# Refining a nanobody against a high mobility group protein D-like target

The target is High mobility group protein D-like, from the melanogaster subgroup.

Target sequence, possibly a single domain: MPHCGPRPKKPVNEFLMWINSAGRNYIRAMHPGISPQEVLMKGSEMWGAMVDEEKVVWQEAARTAMADYKKKLEKWNTHKEQSEKTTQTDETVDRSA

Starting nanobody, numbered sequentially like the target: QVQLVESGGGLVQTGDSLRLSCAASGRTSSLSFMGWFRQAPGKERELVAAIILDVDATYYADFAKGRFTISRDNAKNMLYLRMSSLKPEDTAVYYCAALGKGSNLVRPESWAYWGQGTQVTVSS

In silico complex, binder last:
């Protein structure tokens, strides 16, 4: 039986993209020894204080990543539906016995 | 401790395509994002495109959308900018940049590493 590949993973949002790529390192440099929980809280405060100009690259990158994910998911759903239809048809015939 | 070297610039005509390359060396495993800037004579350096390396998410300035494509080859530590439908206003020195000092990526001062630049000249 043909097998679909793995389900595509949903991309991170713009805040998570920023903090994982730039914000965490910046916060740790400013606050040596800060805990991971405190990094996330500080990052949330910094992100909330940023003006739109400061966020634009991250927002656009997140939008593009989400659009690409949705295209991959649509292809995956179509392929999975075709596989399930083929398998389901065969099982229905056999189950009548 | 990252070195960036651009190549692929030159003189082309309006409508031509050109691919710029950026070779990264040194401690490249720590890079989280890379991008391309350009600077035309008498103008400020401006962001053209960026890529967030962990997730391969991309950004394009409005003038680049539909005409330029940023991409990378992680195995070769190369960053590319494919430029198509080139116009005279695309004439500039193009710079490869990497790793931020800040969060506002459209600003040159937010980037830590820079190449020396490669000249692109588009004639009418």
């Amino acid at each position: 039986m043909p097998h679909c590949g793995p389900r595509p993973k949903k991309p991170v949002n713009e805040f998570l993209m920023w903090i994982n790529s730039a914000g965490r390192n910046y916060i740790r440099a400013m606050h040596p020894g800060i805990s991971p929980q405190e990094v996330l809280m500080k990052g949330s405060e910094m992100w909330g204080a940023m003006v739109d100009e400061e966020k634009v690259v991250w927002q656009e990158a997140a939008r593009t990543a989400m659009a690409d994910y949705k295209k991959k998911l649509e292809k995956w759903n179509t392929h999975k539906e075709q596989s399930e239809k083929t398998t389901q048809t065969d099982e229905t015939v056999d189950r009548s016995a | 401790q990252v070195q960036l070297v651009e190549s692929g610039g030159g003189l082309v005509q309006t409508g031509d395509s050109l691919r710029l390359s950026c070779a990264a060396s040194g401690r490249t495993s720590s890079l989280s994002f890379m991008g391309w800037f350009r600077q035309a004579p008498g103008k400020e350096r401006e962001l053209v495109a960026a890529i967030i390396l962990d997730v391969d998410a991309t950004y394009y300035a409005d003038f680049a959308k539909g005409r330029f494509t940023i991409s990378r080859d992680n195995a070769k530590n190369m960053l590319y900018l494919r430029m198509s439908s080139l116009k005279p206003e695309d004439t500039a020195v193009y710079y490869c940049a990497a790793l931020g000092k800040g969060s506002n990526l459209v600003r040159p001062e937010s980037w830590a590493y820079w190449g020396q630049g490669t000249q692109v000249t588009v004639s009418s």

Every structure and binding effect described here is a computer prediction, not a measurement.

## CDR1 and the helix around target S21

The first round makes the substitution S32R in the binder's CDR1. The serine rests against target S21 and hydrogen-bonds to its backbone. S32R is predicted to improve binding, and it becomes the running best. The arginine still lies against S21 but gives up the hydrogen bond. A long, flexible side chain may cover this helix surface better, though the contacts do not explain the gain.

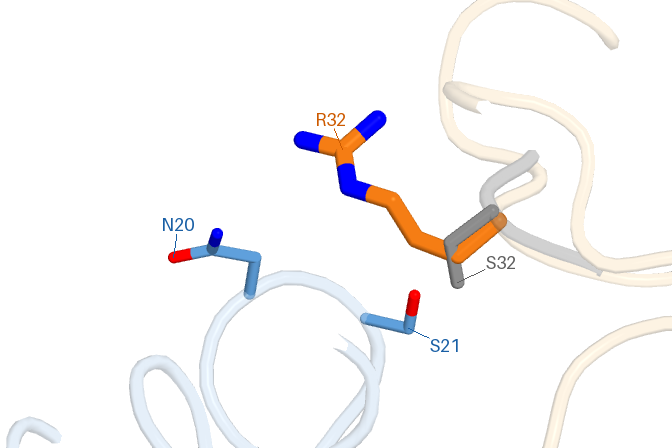
S32R beside target N20 and S21, with the old side chain in gray, the new one in orange and target residues in blue. Dashes in these pictures mark polar contacts in a single prediction; a bond that most other predictions lack is treated as absent in the text.

The second round pairs F33D/V106L. Binder F33 leans on target S21 and W58, while V106, in CDR3, only grazes target V56 and V57. The pair comes out ahead in the prediction, and both substitutions join the running best.

D33 hydrogen-bonds to target S21, and L106 settles against V57. Binder I52 and L53 gain contact with target A61 and M17, respectively. In exchange, binder V55 leaves M17, R107 loses a salt bridge to target E53, and R32 approaches the like-charged target R24. A polar partner for a serine and a longer hydrocarbon for a valine both make chemical sense, but their effects cannot be separated.

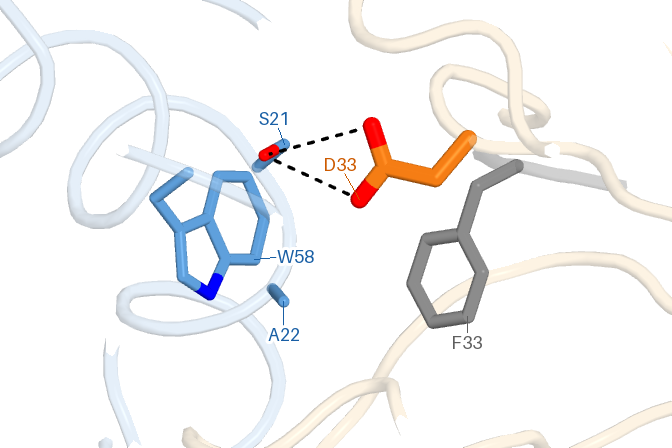
F33D with target S21, A22 and W58.

## CDR3 against target E54, V57 and W58

The third round tries L106Y, replacing the binder leucine that touches target V57. This is predicted to impair binding severely, so leucine stays. The tyrosine spreads over target E53, V56 and V57, but the pose shifts. Binder R32 and D33 lose their hold on target S21, while D54 moves against S21 and forms a salt bridge with R24. The ring probably needs more room than the original pose offers, and its added contacts appear not to repay the disruption in CDR1.

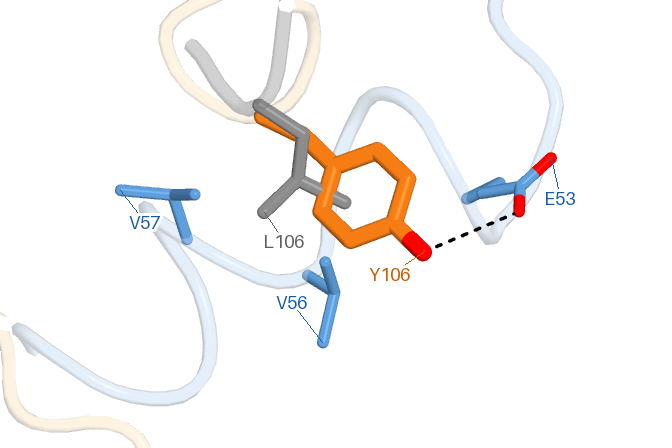
L106Y with target E53, V56 and V57.

The fourth round combines D33R/N104Y. Binder D33 hydrogen-bonds to target S21, and N104 lies against target E54. By the model, this variant is much less likely to bind, and neither substitution is kept.

R33 bonds to the backbone of target S21, and Y104 reaches M46 and M50 as well as E54. The pose moves again, taking binder I52 away from target M17 and A61. Both new side chains are larger, and R33 also reverses a charge near the positive target R24. Either could be responsible for displacing the binder.

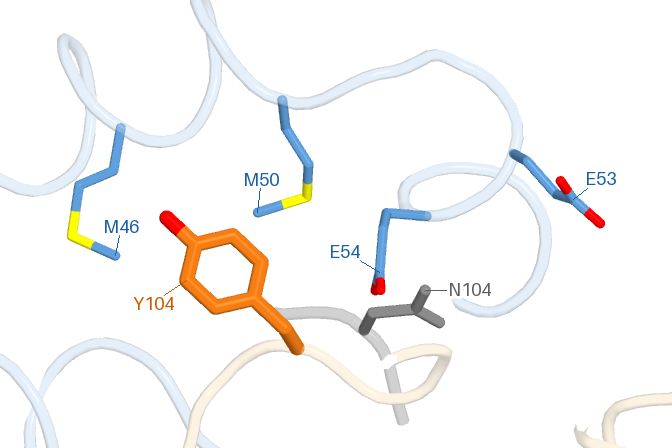
N104Y with target M46, M50, E53 and E54.

In the fifth round, L105G removes the binder side chain that nestles against target V57 and W58. The substitution is predicted to destabilize the complex greatly, and L105 is retained. The model cannot place this variant on the target with confidence, so there are no new contacts to interpret. The leucine is probably a hydrophobic anchor: glycine cannot cover the valine and tryptophan, and it may also loosen the loop.

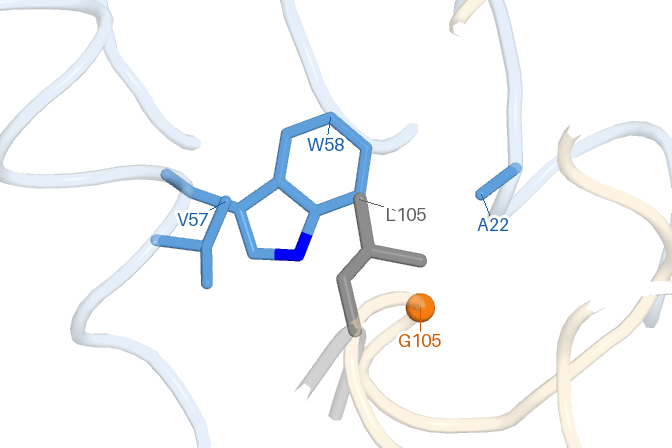
L105G laid onto the earlier design's pose, with target A22, V57 and W58.

## Binder Y59 and the CDR3 residues near target W18

The sixth round introduces Y59W/G102T. Binder Y59, in CDR2, rests on target V57 and E60, and G102 has only faint contact with target W18, A22 and W58. The variant comes out behind in the prediction and is set aside.

W59 keeps the tyrosine's partners, T102 meets target Y26, and binder L53 loses contact with target N20. The larger ring finds nothing new, and a branched threonine may constrain a loop where glycine was comfortable. The loss cannot be assigned to either one.

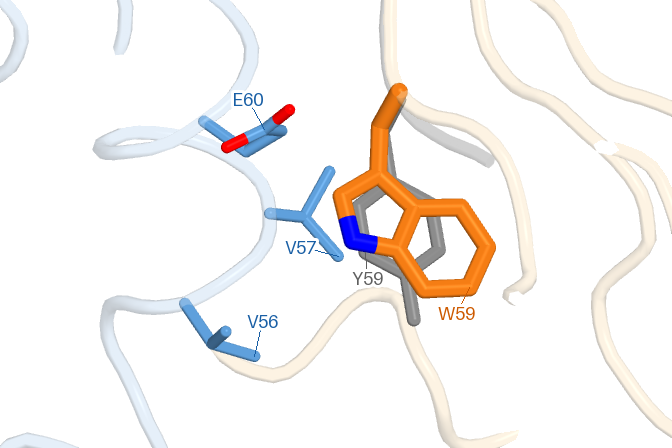
Y59W with target V56, V57 and E60.

The seventh round makes G102S alone, at the same binder glycine near target W18, A22 and W58. It is predicted to be harmless but no real help, so the running best keeps glycine. The serine just brushes target W18, A22 and Y26. There seems to be room for a small side chain here, although this one finds no firm partner.

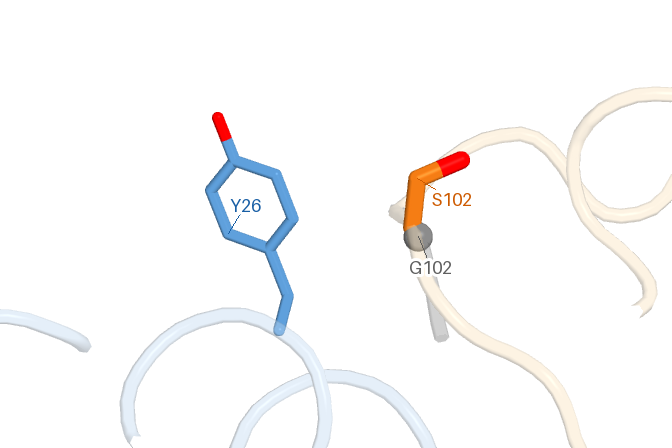
G102S beside target Y26.

The eighth round turns to S103K. The binder serine touches target M50, and its backbone hydrogen-bonds to target W58. Lysine is predicted to stabilize the complex, and this variant takes over as the running best.

K103 preserves both interactions and extends to target Y26. Elsewhere, binder D33 gains a hydrogen bond to the backbone of target A22, the backbone of G102 bonds to W18, and I52 reaches V57. Lysine's long hydrocarbon stem plausibly suits the tyrosine and methionine. Its positive tip may also benefit from the acidic target E54 nearby, although no salt bridge appears.

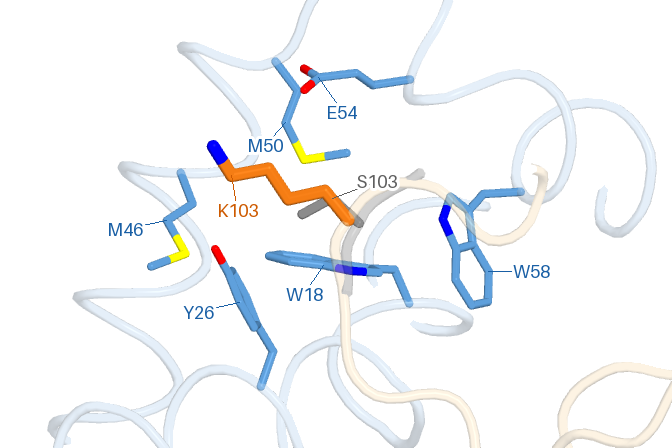
S103K with target W18, Y26, M46, M50, E54 and W58.

## Contacts from target N20 to N25 and around T64

The ninth round tests T58S/G100P. Both binder residues hydrogen-bond through their backbones, T58 to target T64 and G100 to target N25. Together the substitutions are predicted to be very harmful, and both are dropped. No reliable binding pose emerges. Proline is the likelier cause on chemical grounds, since it lacks a backbone NH and forbids many of the shapes glycine can adopt, but the pairing leaves that unproven.

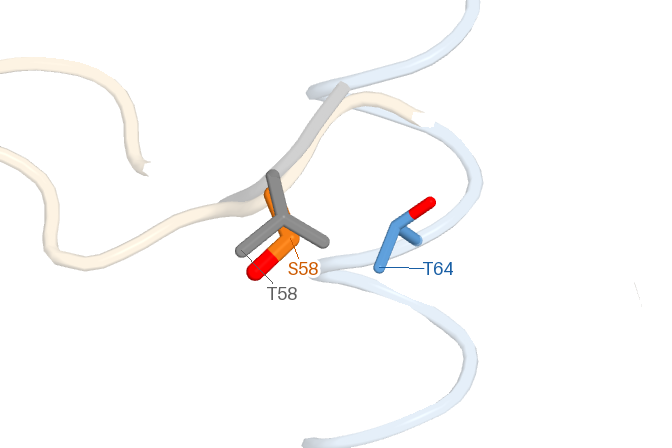
T58S beside target T64.

The tenth round makes R32S, restoring the starting residue. In the running best, binder R32 hydrogen-bonds to the backbone of target N20 and sits close to the positive R24. The serine version is less likely to bind, by the model, so arginine remains.

S32 touches target S21 and hydrogen-bonds to N25. Binder V55 gains contact with target V12 and M17, and K65 forms a salt bridge with E60, but I52 loses M17, V57 and A61. Arginine is thus favored in two different backgrounds. Here it may help seat the binder so that I52 meets the hydrophobic surface, outweighing any repulsion from R24.

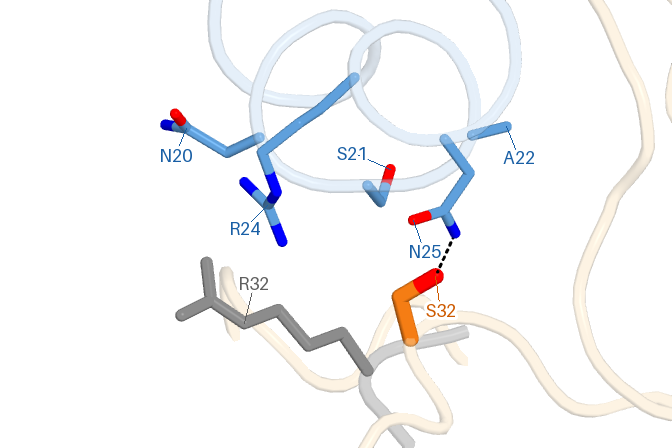
R32S with target N20, S21, A22, R24 and N25.

The eleventh round tries T58I, at the binder threonine whose backbone bonds to target T64. Predicted binding is essentially unchanged, and the running best keeps threonine. Isoleucine makes the same hydrogen bond, as one would expect of a contact that uses the main chain. The hydroxyl therefore seems dispensable. This adds to the suspicion of proline in the ninth round, although serine was never tested alone.

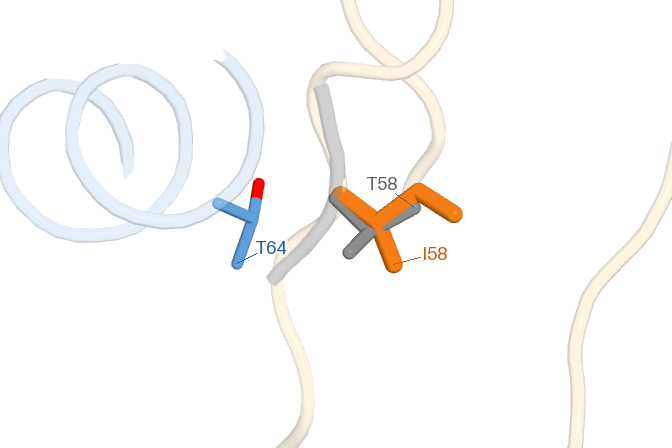
T58I beside target T64.

The twelfth round makes Y59F, removing the hydroxyl from the binder ring that lies on target V57 and E60. The two versions come out about level in the prediction, and tyrosine stays. Phenylalanine touches the same target residues, which suggests that the ring supplies the useful contact and the hydroxyl adds little.

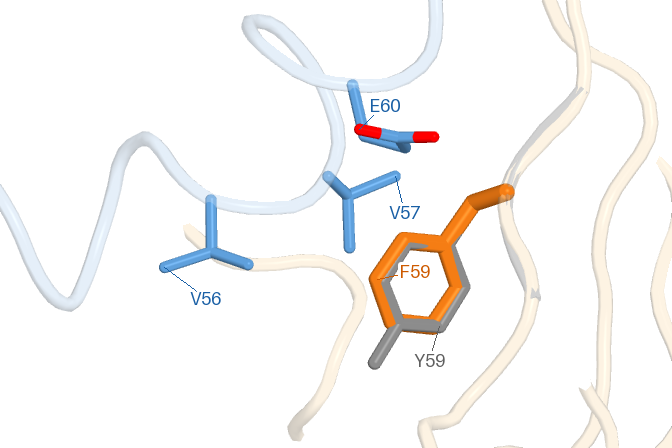
Y59F with target V56, V57 and E60.

## CDR3 near target Y26 and CDR2 near target D68

The thirteenth round combines L99T/K103L. Binder L99 only skims target N25, while K103 lies against target Y26 and M50 and bonds through its backbone to W58. The pair is predicted to impair binding and is not carried forward.

T99 remains as marginal as the leucine it replaces. L103 keeps the lysine's contacts and adds target W18, and binder L106 gains V56, so lost packing does not explain the result. Removing the positive charge near target E54 might, but L99T could also affect how the loop is supported.

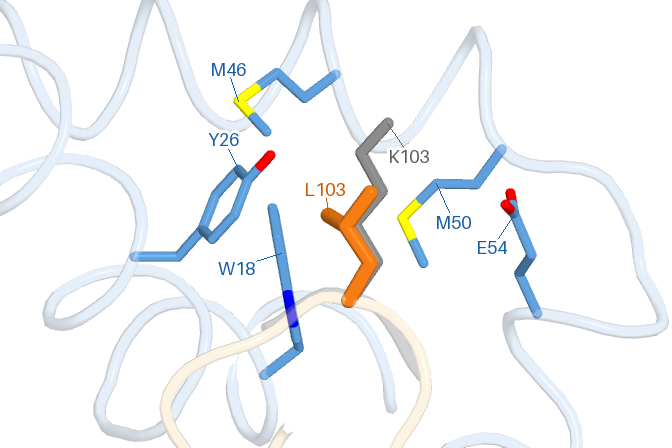
K103L with target W18, Y26, M46, M50 and E54.

The fourteenth round brings together Y59R/G102F. Binder Y59 covers target V57 and E60, and the backbone of G102 hydrogen-bonds to target W18 and to the backbone of A22. This variant falls far behind in the prediction, leaving the running best as it is.

The model finds no trustworthy arrangement for the complex. A phenyl ring may not fit where the loop runs so close to the target helix, which would agree with serine being tolerated and the threonine variant faring worse. However, both larger residues at 102 came with a change at 59, and losing the aromatic ring there could matter too.

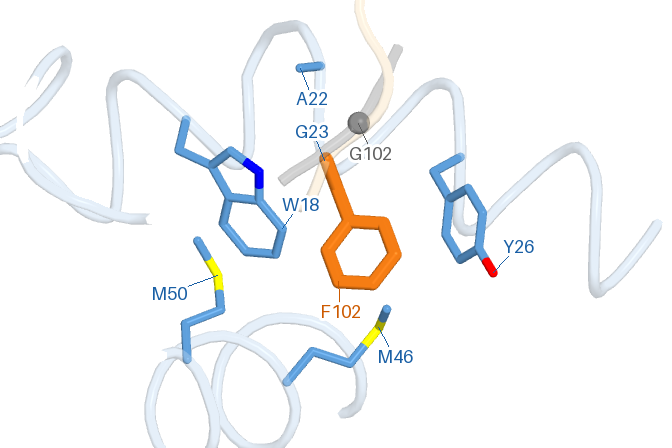
G102F with target W18, A22, G23, Y26, M46 and M50.

The fifteenth round makes D56F in CDR2. The binder aspartate forms a salt bridge with target K72 but also presses against the like-charged D68. The model sees little difference in binding, so aspartate is kept. F56 lies against both target residues, and its backbone hydrogen-bonds to T64. Giving up the salt bridge is probably offset by relief from repulsion and by the new contacts.

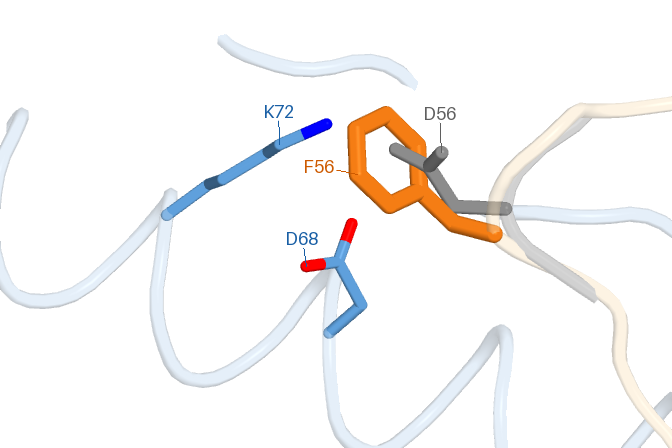
D56F with target D68 and K72.

The sixteenth round tests K103D, replacing the binder lysine that touches target Y26 and M50 and bonds through its backbone to W58. Aspartate is predicted to destabilize the complex severely and is not adopted.

D103 loses those interactions and puts a negative charge close to target E54. Binder D33 also loses its hydrogen bonds to target S21 and A22. A short, acidic side chain probably fails on both reach and charge. That fits the other variants at 103, since neither the short serine nor the uncharged leucine, tested with L99T, matches lysine.

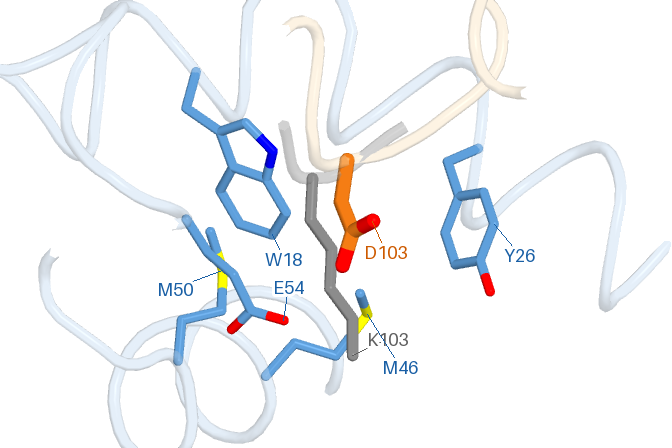
K103D with target W18, Y26, M46, M50 and E54.

## The whole interface

The best design overall is the one from the eighth round, carrying S32R/F33D/S103K/V106L. It comes out far ahead of the starting nanobody in the prediction, and its interface is modelled with confidence.

Final sequence: QVQLVESGGGLVQTGDSLRLSCAASGRTSSLRDMGWFRQAPGKERELVAAIILDVDATYYADFAKGRFTISRDNAKNMLYLRMSSLKPEDTAVYYCAALGKGKNLLRPESWAYWGQGTQVTVSS

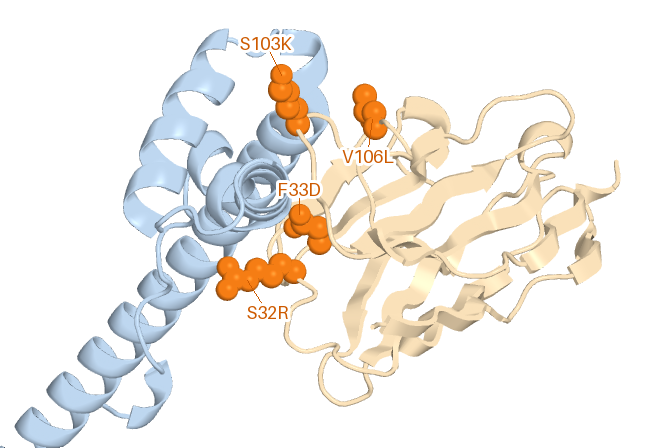
The final complex, with the target in pale blue, the binder in pale orange and the side chains that differ from the start as orange spheres.

The predictions favor a binder that covers the hydrophobic surface formed by target M17, V57, W58 and A61. Binder L105 appears essential, and I52, L53, A57 and L106 supply further nonpolar contact. Position 106 does far better with leucine than with tyrosine, and at 59 either tyrosine or phenylalanine serves.

Around that core, the model favors polar CDR1 residues facing target N20 to A22: arginine at binder position 32 and, though never isolated, aspartate at 33. Position 103 does best with lysine, long enough to reach target Y26 and M50 and positive near E54. Glycines at 100 and 102 let the binder's backbone bond to the target helix, with serine tolerated at 102. Positions 56 and 58 appear more forgiving.

The predictions argue most clearly against removing the side chain at 105, placing an acid at 103 or putting tyrosine at 106. Proline at 100 and large rings at 102 or 104 are also suspect, though each was tested only alongside another substitution.